The target is a DUF2187 domain-containing protein from Erysipelotrichaceae.

Target sequence: MAKQFNVGDTVYFISSSVFVRKATVIRAASGFVTIKFDTNNGNDGPSGIRVRESKVYHTEKEANDVVQINKSRQQNSRKL

Starting nanobody (numbered sequentially along the chain): QVQLQESGGGLVQAGGSLRLSCTYSGQTLPVEFMGWFRQAPGKERETVATIFWELGQAQYADAVKGRFTISRDNAKDTVYLEMNSLKPEDTAVYYCASRSFVGTTLLGWNWGQGTQVTVSS

Here is the predicted structure of the unmutated complex.
Amino acid sequence: MAKQFNVGDTVYFISSSVFVRKATVIRAASGFVTIKFDTNNGNDGPSGIRVRESKVYHTEKEANDVVQINKSRQQNSRKL
Amino acid sequence: QVQLQESGGGLVQAGGSLRLSCTYSGQTLPVEFMGWFRQAPGKERETVATIFWELGQAQYADAVKGRFTISRDNAKDTVYLEMNSLKPEDTAVYYCASRSFVGTTLLGWNWGQGTQVTVSS
């Protein structure tokens, strides 16, 4: 069974294919999660998005591995 | 370091419409969230609408759903709040705000100066 996401889970979202962002799951529905990005200042207002669960990872290492694959595929003239 | 410039506030009769604008500049980090907040006299500041810039995904307070629309213009570095069917309880100072990431974490909100919206009956 593929791993499920639960409310309260720490997850990692990749923005722009290469930037890892840390978040917490605040809602999980079949195939989707609502995540709230972690902040320096604790709970200081809205910072959440709803995405497919395939867009988040359970560990920073998993997310970084995907970033490295993404960077390898971008072997044309552009870099981060 | 982000500079936020609001405009479009004013006095309007109930049932009327206003469009607020907020232009950002002076940033060294990409803006990741923009939003509109409001504060009436004697009340706490409350969220009106936010938008996640990369995906254009918007969220709204229940009190404004169906009446207000947040949108963006990437070419002008501008976020808008279209306010329709205005009610006297919408009277407040409206603040534009932005957030950026540093590494994996989201920084706190940077606030604009605010623009007054007054809705008379």

All structures and binding outcomes here are computed predictions, and none has been measured in an experiment.

## Variant 1: Gly103→Asp

The nanobody mutation Gly103→Asp, in CDR3, is predicted to bind more weakly than the starting design, which remains the parent. The glycine backbone hydrogen-bonds to target Arg21, whereas the aspartate makes no steady contact. The pose shifts, CDR3 loses packing against target Val20 and Phe37, and binder Arg99 ends up near the like-charged Arg21. The loop may need glycine's small size or backbone freedom here.

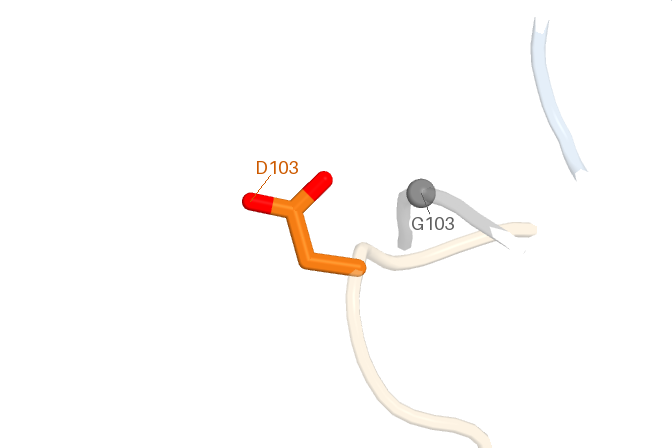
Gly103→Asp with the old binder laid onto the new pose, the old residue gray and the new orange; target residues, blue in close-ups, are too distant to be drawn. Each close-up shows one of several predicted models, with close polar atoms joined by dashes; the text follows the consensus of the predictions, so the two can differ.

## Variant 2: Gln57→Leu

With Gln57→Leu in CDR2, predicted binding is weaker, and the parent stays. Glutamine lies against target Ile49 and Arg50 and hydrogen-bonds to the Arg50 backbone. Leucine keeps only the Ile49 contact. Its side chain cannot hydrogen-bond to the target strand, which probably contributes to the decline.

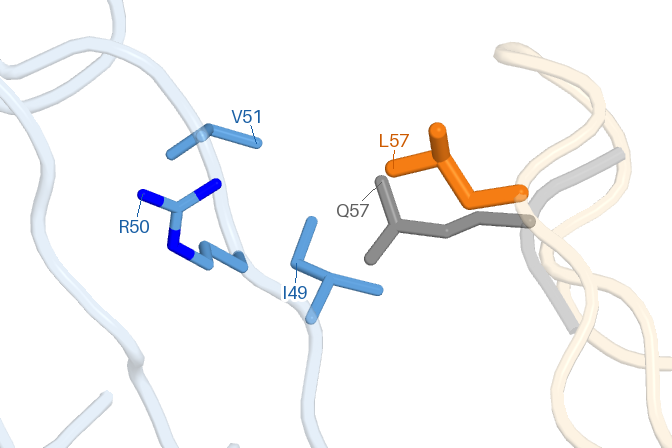
Gln57→Leu beside target Ile49, Arg50 and Val51.

## Variant 3: Glu32→Asp

Glu32→Asp in CDR1 ranks higher and becomes the parent. The glutamate forms a salt bridge with target Arg21, which the shorter aspartate only grazes. Meanwhile binder Gln59 gains packing against target Pro46 and Gly48. The salt bridge is evidently dispensable in the model, and the benefit may come from the way CDR2 settles onto the target.

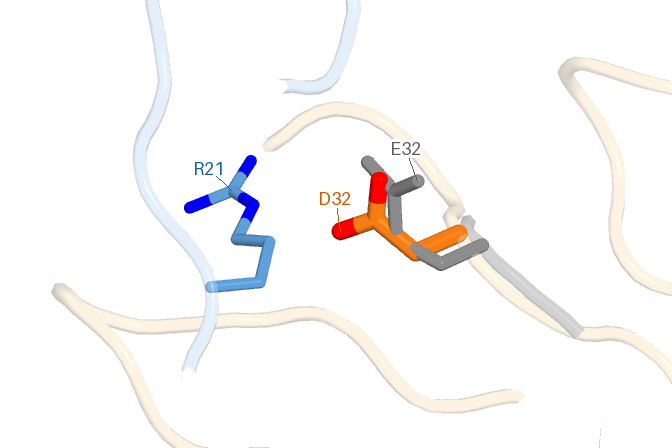
Glu32→Asp near target Arg21.

## Variant 4: Gln57→Val and Thr104→Tyr

Pairing Gln57→Val in CDR2 with Thr104→Tyr in CDR3 leaves predicted binding about the same, so neither is kept. Valine, like leucine, touches target Ile49 but gives up Arg50. Tyrosine preserves the threonine's Val20 contact and its backbone hydrogen bond with target Lys22. It trades packing on Arg21 and Lys22 for packing and a hydrogen bond with target Glu60. A gain at 104 may offset a loss at 57, though the pair cannot establish that.

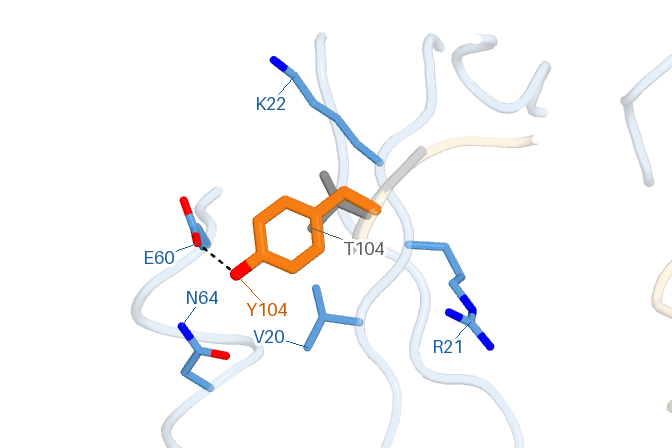
Thr104→Tyr among target Val20, Arg21, Lys22, Glu60 and Asn64.

## Variant 5: Phe33→Ile and Arg99→Lys

The variant carrying Phe33→Ile in CDR1 and Arg99→Lys in CDR3 is inferior by the score and is dropped. Phe33 rests against target Phe37, while isoleucine finds no lasting contact. Lysine retains the arginine's salt bridge to target Asp44 and adds one to Asp38, but binder Thr105 and Leu106 lose their own contacts with Asp38. Either the missing aromatic ring or the disturbed CDR3 could outweigh the added charge pair.

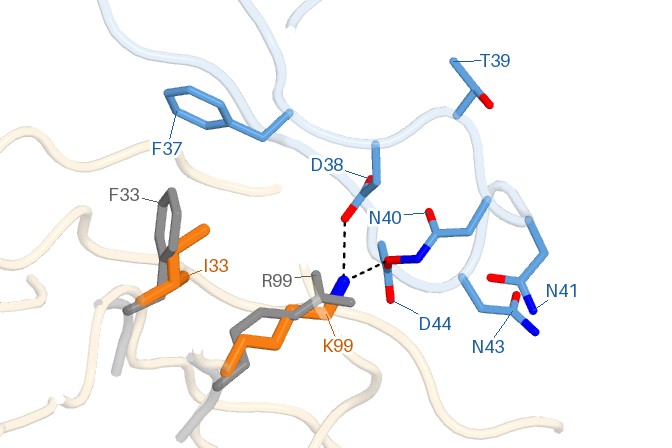
Arg99→Lys and Phe33→Ile near target Phe37, Asp38, Thr39 and Asp44.

## Variant 6: Phe101→Trp

Predicted binding is weaker with Phe101→Trp in CDR3, and the parent is unchanged. Both rings sit against target Arg21 and Phe37. The difference appears at binder Thr104, which loses its packing with target Val20 and Arg21 and its backbone hydrogen bond with Lys22. The larger indole seems to fit only by easing that part of the loop away from the target strand.

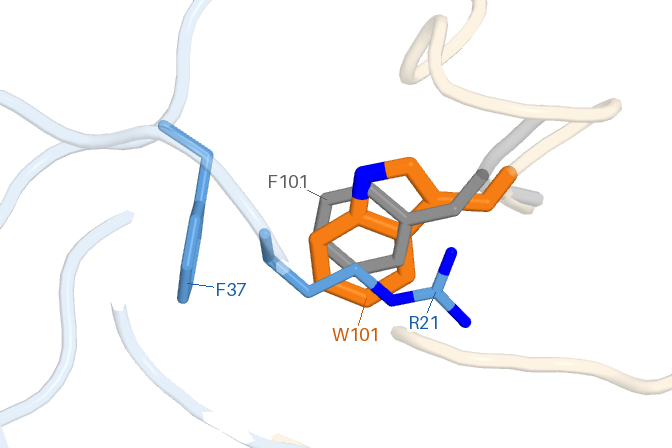
Phe101→Trp with target Arg21 and Phe37.

## Variant 7: Gly103→Glu and Leu107→Asn

Together, the CDR3 mutations Gly103→Glu and Leu107→Asn rank far lower and are discarded. In the parent, Gly103 makes its backbone hydrogen bond to target Arg21, and Leu107 just brushes target Asn40. The variant cannot be placed reliably, so its contacts are unknown. The earlier aspartate result casts suspicion on position 103, without clearing the asparagine.

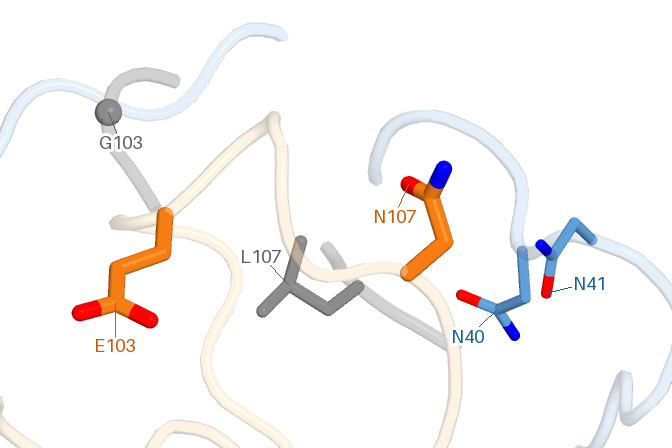
Leu107→Asn and Gly103→Glu, with target Asn40 and Asn41.

## Variant 8: Thr50→Ala and Gly108→Pro

Thr50→Ala in CDR2, combined with Gly108→Pro in CDR3, is predicted to bind more tightly, and both are carried forward. Threonine only skims target Pro46 in the parent, whereas alanine sits against it. Position 108 stays peripheral, with proline lightly touching target Asn41 and Asp44.

Around them, binder Arg99 gains a hydrogen bond to the Pro46 backbone, Trp109 gains packing with Pro46, and Leu106 meets target Ser47, although contacts with target Gly48 and Val20 are lost. A smaller residue at 50 may let the target loop nestle closer, and proline may stiffen CDR3. Their shares cannot be separated here.

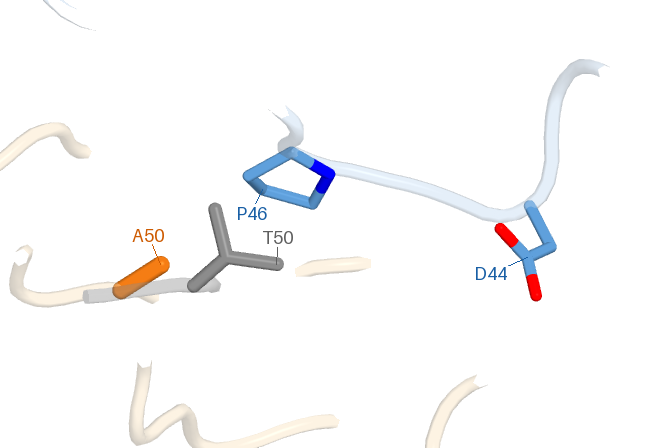
Thr50→Ala near target Asp44 and Pro46.

## Variant 9: Ala50→Thr and Gln57→Glu

Restoring threonine with Ala50→Thr while adding Gln57→Glu, both in CDR2, ranks lower, so the parent stands. Thr50 still contacts target Pro46. Glutamate keeps the packing with target Ile49 and Arg50 but loses the hydrogen bond to the Arg50 backbone, and forms no salt bridge in its place. Binder Gln59 also loses its bond to the target Gly48 backbone. Glutamate lacks glutamine's side-chain donor, which could matter, but so could the bulk at 50.

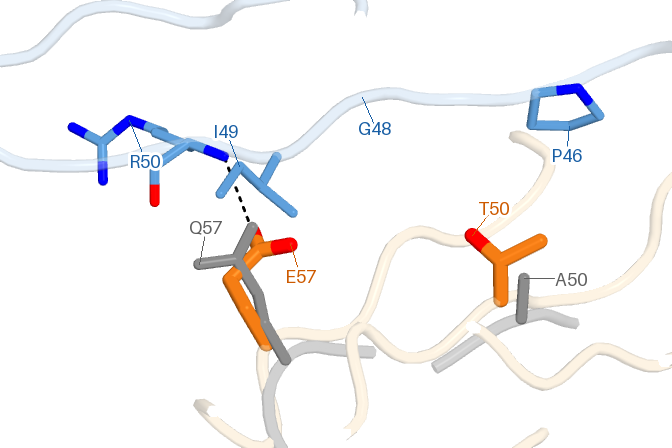
Gln57→Glu and Ala50→Thr along target Pro46, Gly48, Ile49 and Arg50.

## Variant 10: Glu54→Arg and Gly103→Ala

With Glu54→Arg in CDR2 and Gly103→Ala in CDR3, predicted binding is far weaker, and neither is retained. The parent's Glu54 lies against target Ser15 and hydrogen-bonds to the Ser16 backbone, while Gly103 engages target Arg21. No dependable pose emerges for the variant. Arginine reverses the charge and cannot accept a hydrogen bond as a carboxylate does, and even a methyl group might crowd position 103.

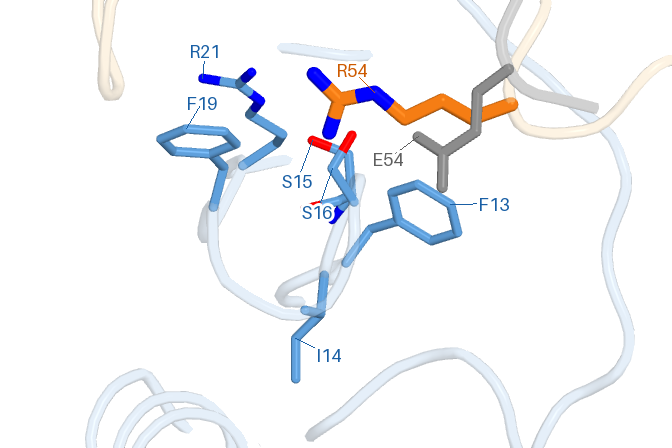
Glu54→Arg laid onto the parent's pose, near target Phe13, Ser15, Ser16 and Arg21.

## Variant 11: Phe33→Tyr and Phe52→Leu

Phe33→Tyr in CDR1 plus Phe52→Leu in CDR2 is far inferior by the score and is set aside. In the parent, Phe33 contacts target Phe37, Ser47 and Gly48, and Phe52 contacts target Phe13, Phe37 and Ile49. These rings cover a largely hydrophobic patch. The variant's placement is uncertain, but adding a hydroxyl to one ring and replacing the other with a smaller side chain could each spoil that fit.

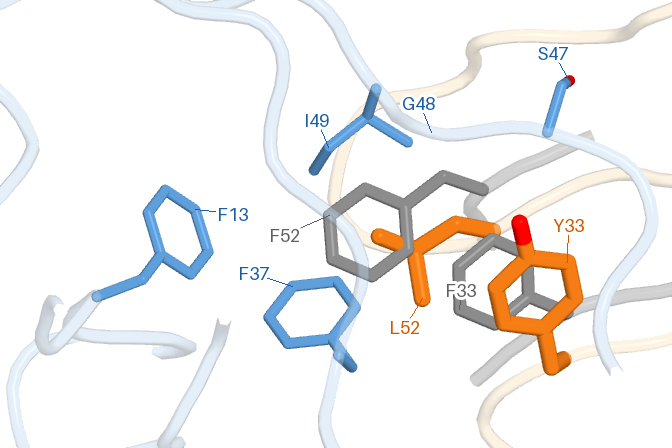
Phe33→Tyr and Phe52→Leu with target Phe13, Phe37, Ser47, Gly48 and Ile49.

## Variant 12: Leu29→Phe and Thr104→Ser

Predicted binding is stronger with Leu29→Phe in CDR1 and Thr104→Ser in CDR3, making this the new parent. Neither residue at 29 has a steady target contact. Serine, like threonine, lies against target Arg21 and Lys22 and hydrogen-bonds to the Lys22 backbone. Binder Thr105 gains packing with target Thr39, while Gln57 loses it with Ile49. These modest shifts do not clearly explain the improvement, and any effect of Phe29 is presumably indirect.

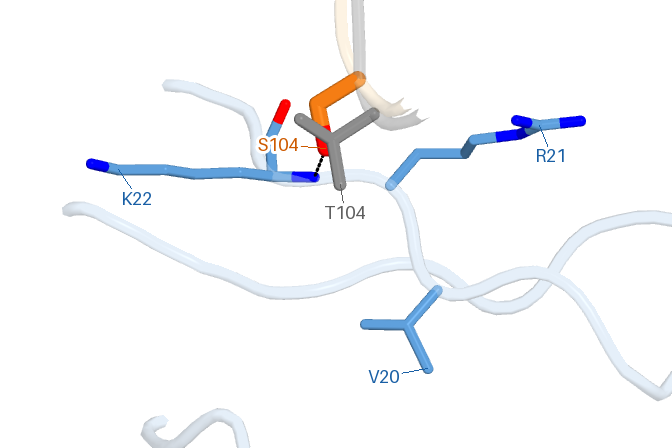
Thr104→Ser beside target Val20, Arg21 and Lys22.

## Variant 13: Glu54→His and Leu106→Tyr

Glu54→His in CDR2, made alongside Leu106→Tyr in CDR3, ranks far lower and is not adopted. The parent's Leu106 fits against target Phe37 and Ser47 and shares a backbone hydrogen bond with target Asp38. The model gives no trustworthy arrangement for the variant. Tyrosine may be too large for that space, and histidine may fail to reproduce the glutamate's bond to target Ser16.

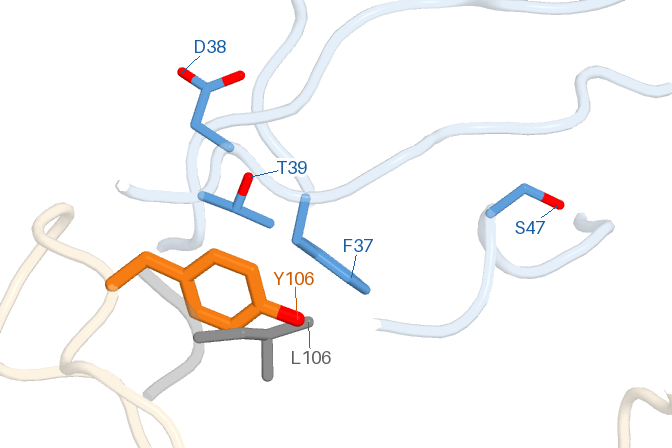
Leu106→Tyr among target Phe37, Asp38, Thr39 and Ser47.

## Variant 14: Phe101→Gln

On its own, Phe101→Gln in CDR3 is predicted to bind far more weakly, and the parent stays. The ring's contacts with target Arg21 and Phe37 are at stake, and without it the complex has no well-defined pose. A flexible polar amide is probably a poor substitute for a flat, nonpolar surface against an arginine and another ring. Together with the tryptophan result, this suggests that both size and chemistry matter at 101.

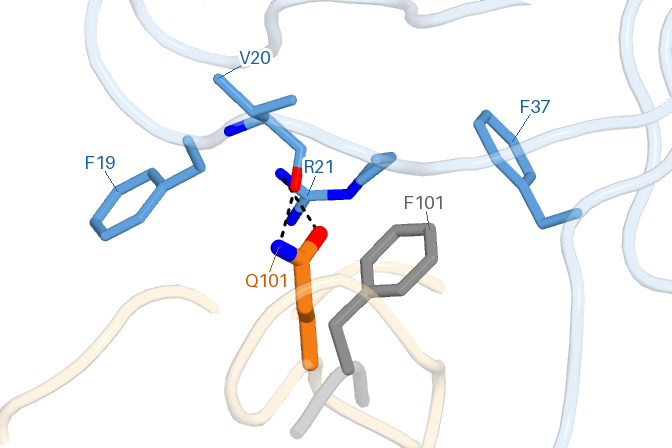
Phe101→Gln near target Phe19, Val20, Arg21 and Phe37.

## Variant 15: Phe101→Ile and Ser104→Lys

The CDR3 pair Phe101→Ile and Ser104→Lys is far inferior by the score and is dropped. Isoleucine still contacts target Arg21 and Phe37, and its backbone hydrogen-bonds to Arg21 as the Gly103 bond disappears. Lysine abandons the serine's contacts with target Arg21 and Lys22 and only grazes Asp38, perhaps repelled by those positive residues. Binder Asp32 gains a salt bridge to Arg21, which does not rescue the variant. Either mutation could be behind the rearrangement.

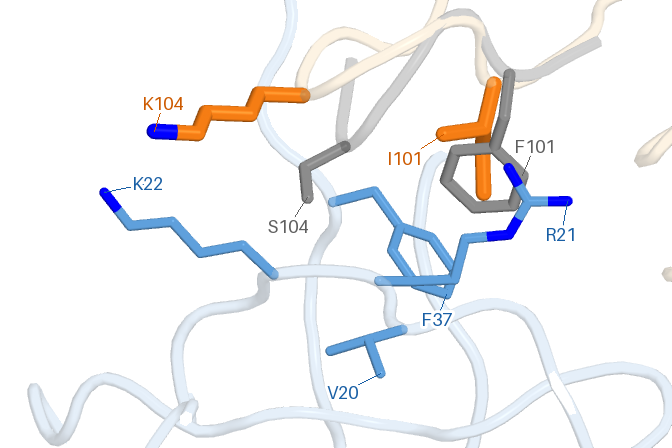
Ser104→Lys and Phe101→Ile with target Val20, Arg21, Lys22 and Phe37.

## Variant 16: Ser104→Thr and Pro108→Gly

Two CDR3 reversions, Ser104→Thr and Pro108→Gly, leave the ranking essentially level, and the parent is kept. Threonine maintains the Arg21 contact and hydrogen-bonds backbone to backbone with target Lys22. Glycine, like proline, only skims the target loop around Asn41. Binder Leu106 gains a backbone bond with target Asn40, and Gln57 regains Ile49. Unless the reversions cancel each other, their partners Phe29 and Ala50 may account for more of the earlier gains.

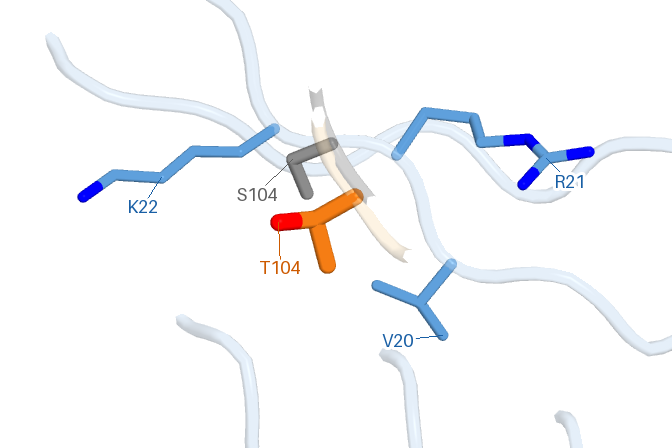
Ser104→Thr beside target Val20, Arg21 and Lys22.

## Variant 17: Gln57→Met and Phe101→Arg

Predicted binding is far weaker for Gln57→Met in CDR2 with Phe101→Arg in CDR3, so both are rejected. The variant yields no reliable model of the complex. Methionine lacks the amide that bonds to the target Arg50 backbone, and arginine would put a positive charge where the ring meets target Arg21 and Phe37. Both positions have already proved sensitive to single mutations.

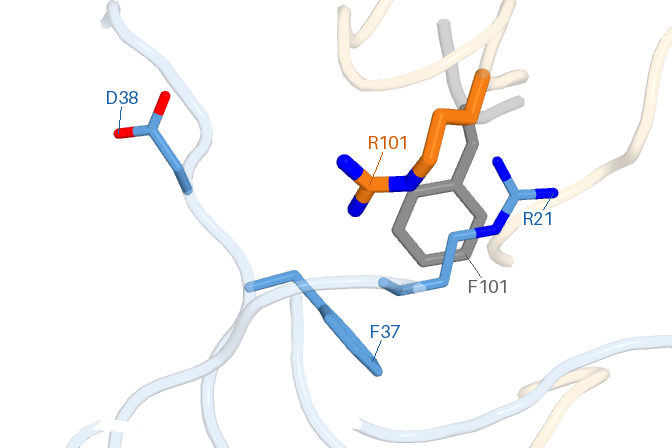
Phe101→Arg laid onto the parent's pose, near target Arg21, Phe37 and Asp38.

## Variant 18: Arg99→Pro and Thr105→Val

Arg99→Pro with Thr105→Val, both in CDR3, ranks far lower, leaving the parent in place. Arg99 forms a salt bridge with target Asp44 and a hydrogen bond to the Pro46 backbone. Thr105 hydrogen-bonds to target Asp38 and lies against Thr39. The variant's pose is unresolved, but neither new side chain can make those polar bonds, and proline may also distort the base of the loop.

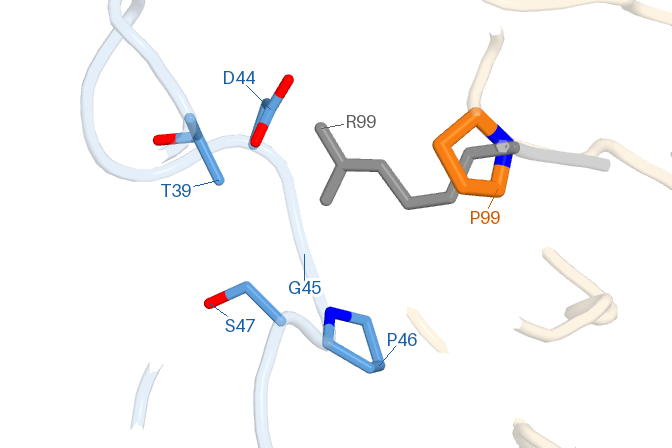
Arg99→Pro laid onto the parent's pose, near target Thr39, Asp44, Gly45, Pro46 and Ser47.

## What the target wants

The best design is variant 12, which carries Leu29→Phe, Glu32→Asp, Thr50→Ala, Thr104→Ser and Gly108→Pro. It ranks far higher than the starting nanobody, and its interface is predicted with confidence.

Final sequence: QVQLQESGGGLVQAGGSLRLSCTYSGQTFPVDFMGWFRQAPGKERETVAAIFWELGQAQYADAVKGRFTISRDNAKDTVYLEMNSLKPEDTAVYYCASRSFVGSTLLPWNWGQGTQVTVSS

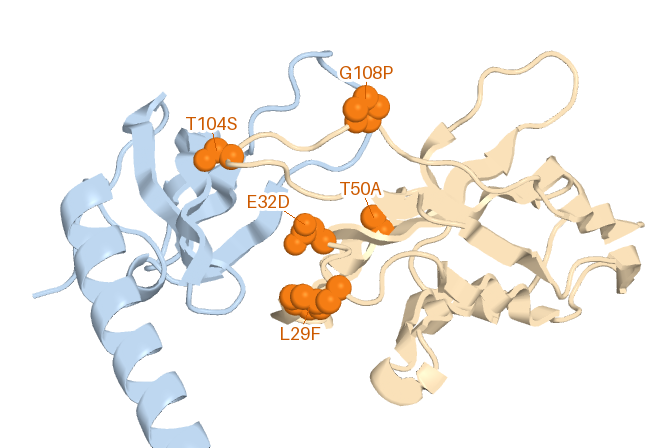
The final complex, with the target pale blue, the binder pale orange and the side chains that differ from the start as orange spheres.

The predictions favor nonpolar cover for target Phe13, Phe37 and Ile49, supplied by binder Phe33, Phe52, Phe101 and Leu106. The clearest case is Phe101, against target Arg21 and Phe37, where both a larger ring and a polar side chain rank lower. The other three were changed only in pairs. Nearby, the model favors glycine at binder 103 and an uncharged hydroxyl-bearing residue at 104 that keeps a hydrogen bond to the target Lys22 backbone.

The target loop around Asp44 and Pro46 appears to suit a small residue at binder 50, with Arg99 supplying charge and Thr47, Gln59 and Trp109 surrounding the proline. Much of the remaining interface is hydrogen bonding to target backbone: Glu54 to Ser16, Gln57 to Arg50, Gln59 to Gly48 and Leu106 to Asp38. Binder Thr105 also bonds to Asp38.

The predictions argue against adding a side chain at 103, replacing the amide at 57 or bringing positive charge toward target Arg21 and Lys22. They also give little reason to chase extra salt bridges at the expense of close packing and backbone hydrogen bonds.